Variants of a nanobody designed against holo-[acyl-carrier-protein] synthase

The starting design was a 115-residue nanobody (VHH), modelled with its CDR2 and CDR3 loops against a largely helical surface of holo-[acyl-carrier-protein] synthase from Bacteroidota. All structures and binding effects described here were computed by a prediction model, not measured in a laboratory.

Target sequence: MNIYGIGTDLVDIKRFDKKLANPQFVDLIFTIKEIDYCLSRKNSAESFAARFAAKEAYMKALGSGWTKEANFKEIEIIKDNQGKPFIQLHGESKVHFEKSHLKEIFVSLSHTTASASAFVIITK

Starting nanobody: QLQLVESGGGLVQAGGSMRLSCAASRNIETYAVGWHRQAPGKQRELVAKIFLKYTIYADSVKGRFTISRDNTKNTVYLQMNSLKVEDTAVYYCAAKTLLSADPYWGQGTQVTVSS

Modelled complex:
């Protein structure tokens, strides 16, 4: 197993919540499935913040920042039946990942009442 | 403090329609607002939720119920069509900011669907 890149991000939940009041921001960043999930949670703001942190951490692990090949809405955080998070890529972000001959994406999420964080490893 | 007042409940025959209103004491434009219901002997369950333009529905009411809001009146509505006897419950309005763990609740309004 070879590591292509590692990324981490930390999000202040209170500051991020102010951005969630803007529907254009929400539409730009999150998929419908992510929005539905986060609104179902008792602590919705931290669920949104953790997903934003994961998308940022992915972009850092890739080394590209926000580009056509690493788009927030195309980096979707999904949970399996056990509640384990993983990243599903869509669109141009998926194409770029495959063309770069990358293999796997690992993500871990954590939070307090004040902050949400994510850690991403991309393998090659 | 946020106060929520439900109205519009009552008796309706199966197959009929009814609209519930939840009036808020102040602007709730950025709140997540939901309708919940509790039938006798059952747990309170989410029926529908609205946040900005996004809506979520319980599977049991999809296609029959519509949640909407009028921010100029600080009011959220639940339009209930094709009502069934199993829709009989006390309907509660709940509102919270995304930061808050606990919603504000209304007093509830009874909806009774007769066959």
């Amino acid at each position: 197993m070879n590591i292509y890149g590692i990324g981490t991000d930390l999000v202040d939940i209170k500051r991020f919540d102010k951005k969630l009041a803007n529907p254009q921001f929400v539409d730009l960043i999150f998929t419908i499935k992510e929005i539905d999930y986060c609104l179902s949670r008792k602590n919705s703001a931290e669920s949104f913040a953790a997903r934003f942190a994961a998308k940022e951490a992915y972009m850092k692990a890739l080394g590209s920042g926000w580009t056509k090949e690493a788009n927030f809405k195309e980096i979707e955080i999904i949970k399996d039946n056990q509640g384990k998070p993983f990243i599903q890529l869509h669109g141009e972000s998926k194409v770029h990942f495959e063309k770069s001959h990358l293999k796997e994406i690992f993500v871990s999420l954590s939070h307090t009442t004040a902050s949400a964080s994510a850690f991403v490893i991309i393998t090659k | 403090q946020l106060q929520l007042v439900e109205s519009g409940g009552g008796l309706v025959q199966a197959g009929g329609s009814m609209r519930l209103s939840c009036a808020a004491s102040r602007n709730i434009e950025t709140y997540a607002v939901g309708w919940h219901r509790q039938a006798p002997g059952k747990q309170r369950e989410l029926v529908a939720k609205i946040f900005l333009k996004y809506t979520i529905y319980a599977d049991s009411v999809k296609g029959r119920f519509t949640i909407s809001r009028d921010n100029t009146k600080n009011t959220v509505y639940l339009q209930m069509n094709s009502l069934k006897v199993e829709d009989t419950a006390v309907y509660y309005c709940a509102a919270k900011t995304l930061l808050s763990a606990d919603p504000y609740w209304g007093q509830g309004t009874q909806v009774t669907v007769s066959s």

Numbering is sequential along each chain and follows no antibody scheme. In CDR2, Phe51, Leu52, Tyr54 and Ile56 covered a mostly nonpolar target patch formed by Pro23, Val26, Ile32, Ile35, Asp36 and Leu39. Binder Lys49 hydrogen-bonded to the backbone of target Leu39, and binder Lys53 formed a salt bridge with target Asp27. In CDR3, Lys96 bonded to the backbone of target Lys42, while Leu98 and Leu99 settled around target Ala45.

Step 1 combined Lys96Glu and Ala101Trp, and the variant greatly underperformed the starting design in silico. Both original residues had contacted target Lys42, but the variant could not be placed reliably. Charge reversal or added bulk could have been responsible. The starting design remained the parent sequence, meaning the best so far and the basis for the next step.

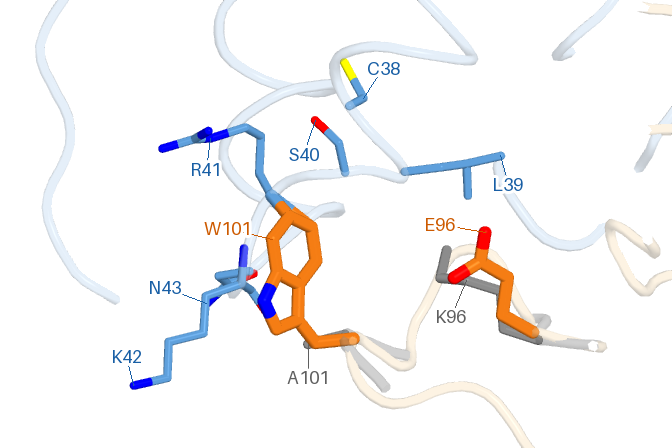
Lys96Glu and Ala101Trp near target residues Cys38 to Asn43, with the old binder laid onto the new pose, old side chains in gray, new ones in orange and target residues in blue. Dashes in these pictures mark polar contacts in a single prediction; some don't hold up in repeat predictions, and the text doesn't count them.

Step 2, Ile56Tyr, made the modelled interaction much weaker. The isoleucine had rested against target Asp36 and Leu39, and with tyrosine no dependable binding arrangement emerged. The longer aromatic side chain may not have fitted against this helix.

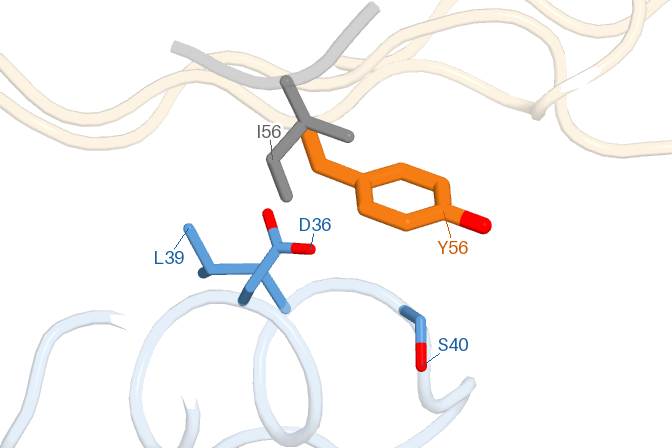
Ile56Tyr beside target Asp36, Leu39 and Ser40.

Step 3 paired Lys53His with Ser100Gln and outperformed the parent sequence in silico by a wide margin. At position 53, the salt bridge to target Asp27 became a hydrogen bond, while position 100 only grazed target Lys42 before and after. These contacts did not explain the gain, and neither change was tested alone. Both were carried forward.

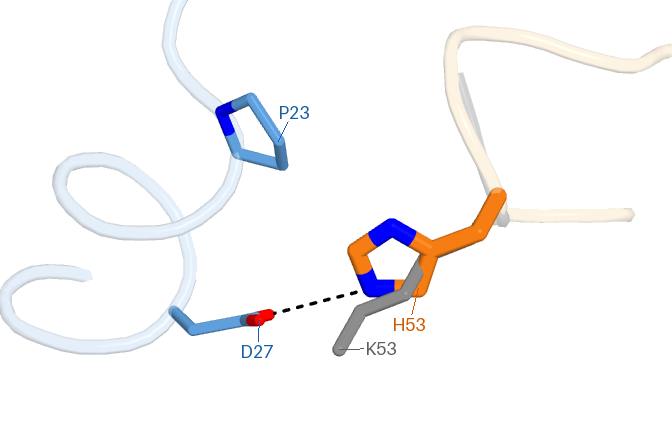
Lys53His with target Pro23 and Asp27.

In step 4, Thr30Ala and Tyr54Leu sharply weakened the modelled interaction. Binder Thr30 had merely brushed target Ala21, whereas Tyr54 had covered target Val26, Ile32 and Ile35 and hydrogen-bonded to Asp27. The variant's placement was uncertain. Loss of the aromatic ring seemed the likelier cause, although the changes were not separated.

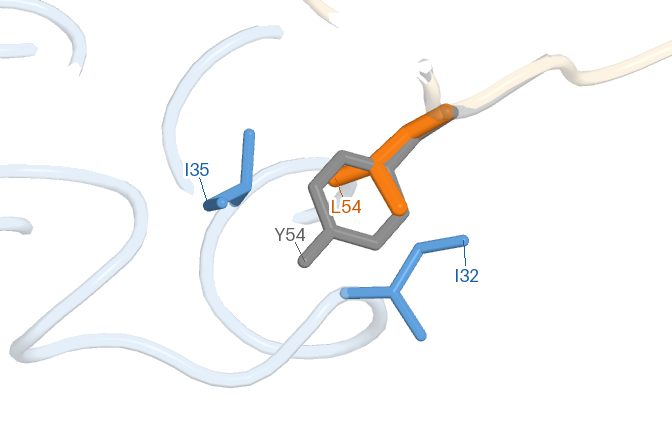
Tyr54Leu near target Ile32 and Ile35, with the old binder laid onto the new pose.

Step 5 introduced His53Asn and Lys96Glu, which together underperformed badly in silico. The original residues had hydrogen-bonded to target Asp27 and the Lys42 backbone, respectively, and no trustworthy complex was predicted without them. Lys96Glu, shared with step 1, was a plausible contributor, since a carboxylate cannot donate a hydrogen bond to a backbone carbonyl.

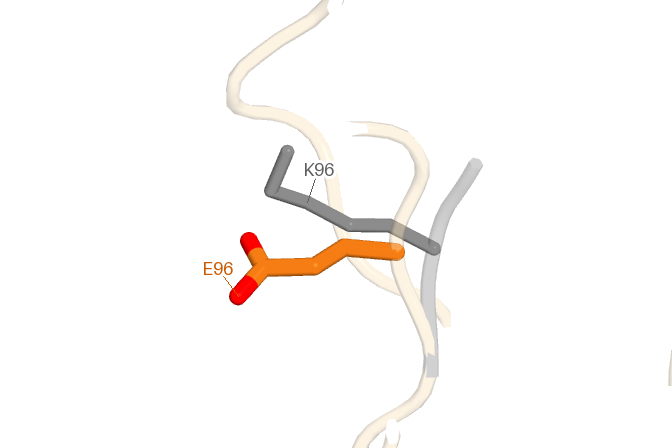
Lys96Glu, with the old binder laid onto the new pose and no target residue close enough to draw.

With Phe51Trp in step 6, the modelled interaction got stronger. Phenylalanine had leaned on target Leu39 alone, while tryptophan also reached Leu20, Val26, Ile35 and Phe48. The larger ring probably filled the hydrophobic space between the target helices more completely. The change joined the parent sequence.

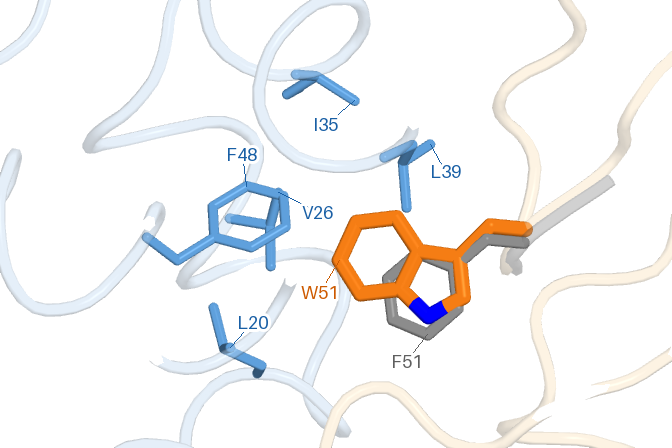
Phe51Trp among target Leu20, Val26, Ile35, Leu39 and Phe48.

Step 7, Lys96Gln, underperformed in silico. In the parent sequence, the lysine hydrogen-bonded to the target Lys42 backbone and to Ser44. Glutamine scarcely reached Lys42, and binder His53 also lost contact with target Pro23. A shorter, neutral donor was apparently a poor substitute, and lysine was retained.

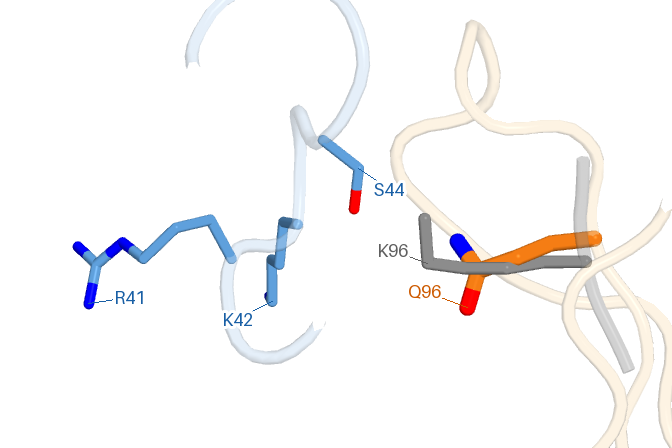
Lys96Gln near target Arg41, Lys42 and Ser44.

Step 8 made the CDR1 change Ala32Leu and strengthened the modelled interaction. Alanine had hardly met target Leu39, whereas leucine lay against it, probably burying more nonpolar surface. Binder Thr30 also settled onto target Ala21, although binder His53 lost its packing against target Pro23. Leu32 was carried forward.

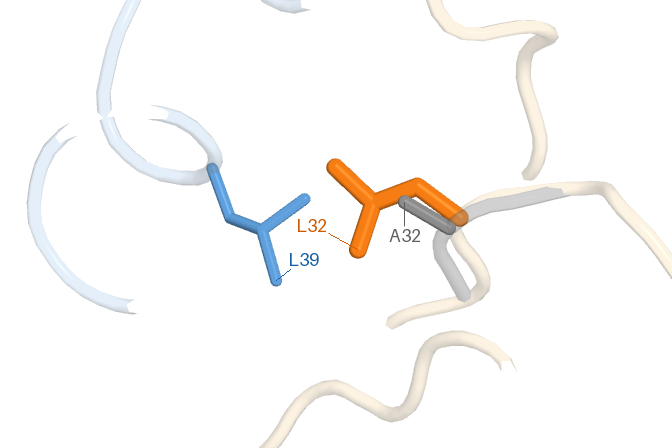
Ala32Leu beside target Leu39.

Step 9 combined His53Gly and Leu99Ala, and the modelled interaction became far weaker. Glycine gave up the hydrogen bond to target Asp27, and alanine kept contact with target Asp17 but not Lys14 or Ala45. Elsewhere, binder Trp51 lost contact with target Ile35, and binder Tyr54 lost its bond to target Asp27. This step alone could not assign the decline to either change.

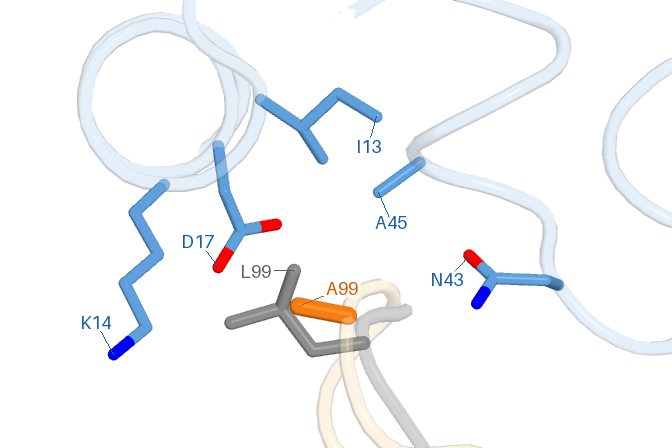
Leu99Ala with target Ile13, Lys14, Asp17, Asn43 and Ala45.

In step 10, His53Gln left the modelled interaction about the same. The hydrogen bond to target Asp27 gave way to glancing contact with Pro23 and Asp27, suggesting that the bond contributed little. The parent sequence kept histidine.

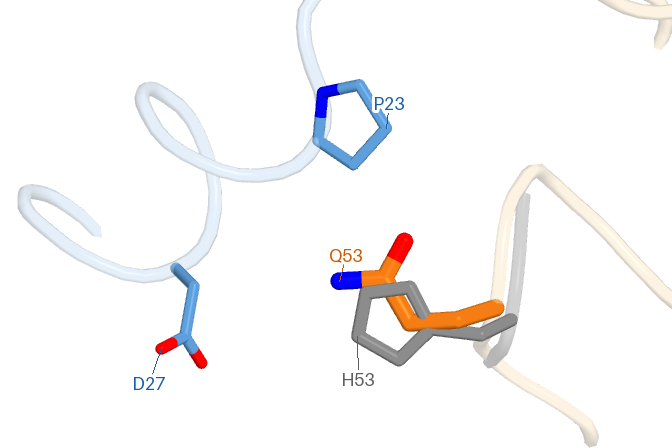
His53Gln beside target Pro23 and Asp27.

Step 11, Tyr54Trp, roughly matched the parent sequence in silico. Tryptophan still covered target Val26 and Ile35, but exchanged the Ile32 contact and the Asp27 hydrogen bond for packing against Pro23 and Asp27. Binder His53 also lost its bond to target Asp27. A broad aromatic surface may have mattered more here than the hydroxyl group. The change was not adopted.

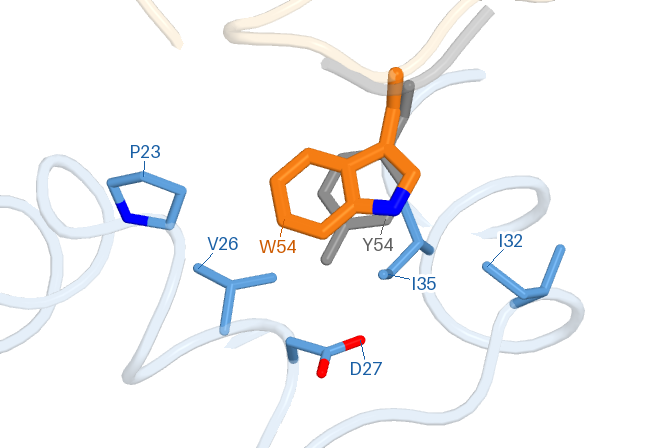
Tyr54Trp among target Pro23, Val26, Asp27, Ile32 and Ile35.

Trp51Tyr and Leu98Tyr, made together in step 12, underperformed heavily in silico. Binder Trp51 had occupied the target's hydrophobic patch, and binder Leu98 had nestled against target Ser44, Ala45 and Phe48, with a main-chain hydrogen bond to Ala45. The model could not position the variant with confidence. Poorer filling at position 51, crowding at position 98 or both could have accounted for this.

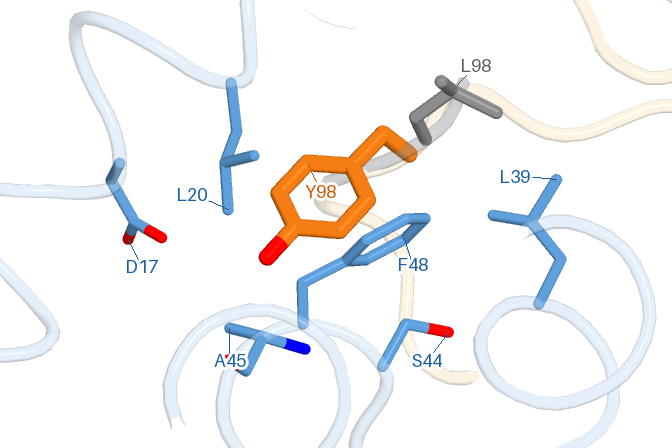
Leu98Tyr near target Asp17, Leu20, Leu39, Ser44, Ala45 and Phe48, with the old binder laid onto the new pose.

Step 13 paired Glu29Ser with His53Gly, and the modelled interaction was essentially unchanged. Position 29 made no lasting target contact in either form, and binder positions 53 and 54 both lost their hydrogen bonds to target Asp27. Unless Glu29Ser compensated, glycine was tolerated, which pointed to Leu99Ala as the main liability in step 9. Neither change was kept.

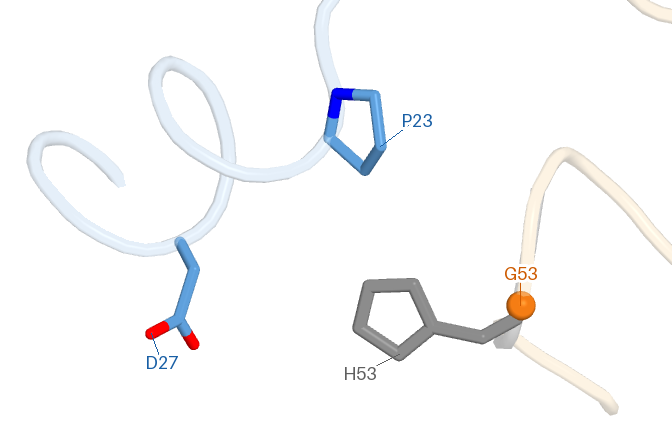
His53Gly near target Pro23 and Asp27.

In step 14, Lys96Trp weakened the modelled interaction. Tryptophan lost the bond to the target Lys42 backbone and found no stable partner. New hydrogen bonds from the backbones of binder Gln100 and Ala101 to target Asn43 apparently did not compensate. As with glutamine, the result suggested that this site suited lysine's flexible, positively charged donor.

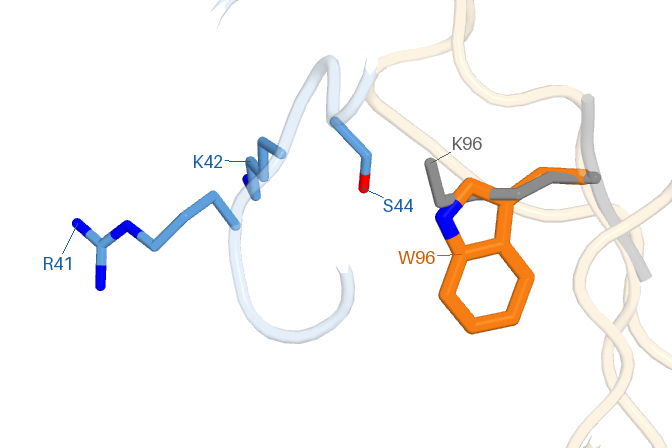
Lys96Trp with target Arg41, Lys42 and Ser44.

Step 15, Leu99Lys, underperformed the parent sequence in silico. Like alanine, lysine retained contact with target Asp17 but lost Lys14 and Ala45. Leucine's branched nonpolar surface therefore seemed more useful than a positive charge near that aspartate.

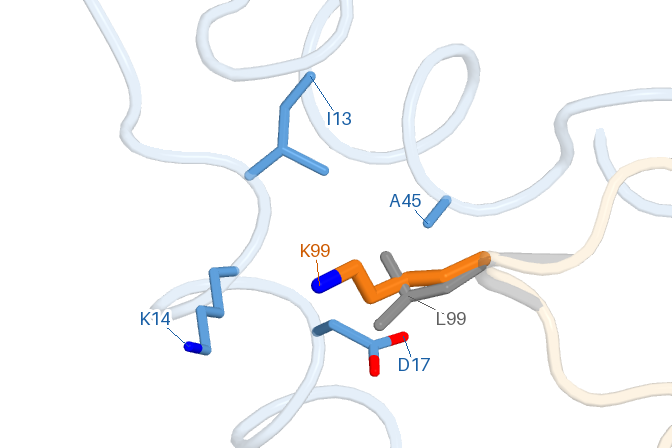
Leu99Lys near target Ile13, Lys14, Asp17 and Ala45.

With Leu32Tyr in step 16, the modelled interaction got much weaker. Tyrosine still lay against target Leu39 and added a hydrogen bond to its backbone, and binder Leu98 gained contact with target Leu20. However, binder Lys49 lost its own bond to the Leu39 backbone, so the bulkier residue may have displaced a more valuable interaction.

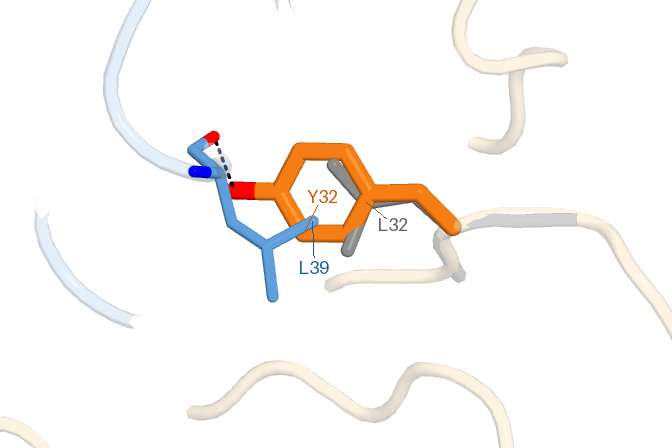
Leu32Tyr beside target Leu39.

The best design overall came from step 8 and carried Ala32Leu, Phe51Trp, Lys53His and Ser100Gln. It far outperformed the starting design in silico, and its interface was predicted with confidence.

Final nanobody: QLQLVESGGGLVQAGGSMRLSCAASRNIETYLVGWHRQAPGKQRELVAKIWLHYTIYADSVKGRFTISRDNTKNTVYLQMNSLKVEDTAVYYCAAKTLLQADPYWGQGTQVTVSS

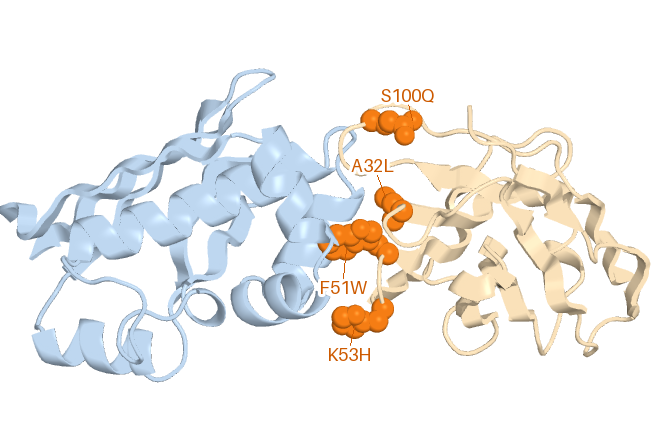
The whole final complex, with the target in pale blue, the binder in pale orange and side chains that differ from the start as orange spheres.

Against this target, the predictions favored close hydrophobic packing around target Leu39, with tryptophan at binder position 51, leucine at 32 and isoleucine at 56. They also favored a large aromatic residue at binder position 54, over target Val26 and Ile35, and keeping the leucines at 98 and 99 beside target Ala45, although position 98 was never varied alone. Among polar contacts, they supported lysines bonded to the target backbone, directly for binder Lys96 and indirectly for Lys49. Hydrogen bonds to target Asp27 appeared dispensable, with histidine, glutamine and probably glycine acceptable at binder position 53. They argued against tyrosine at binder positions 32 and 56, a small or positively charged residue at 99, and replacing Lys96.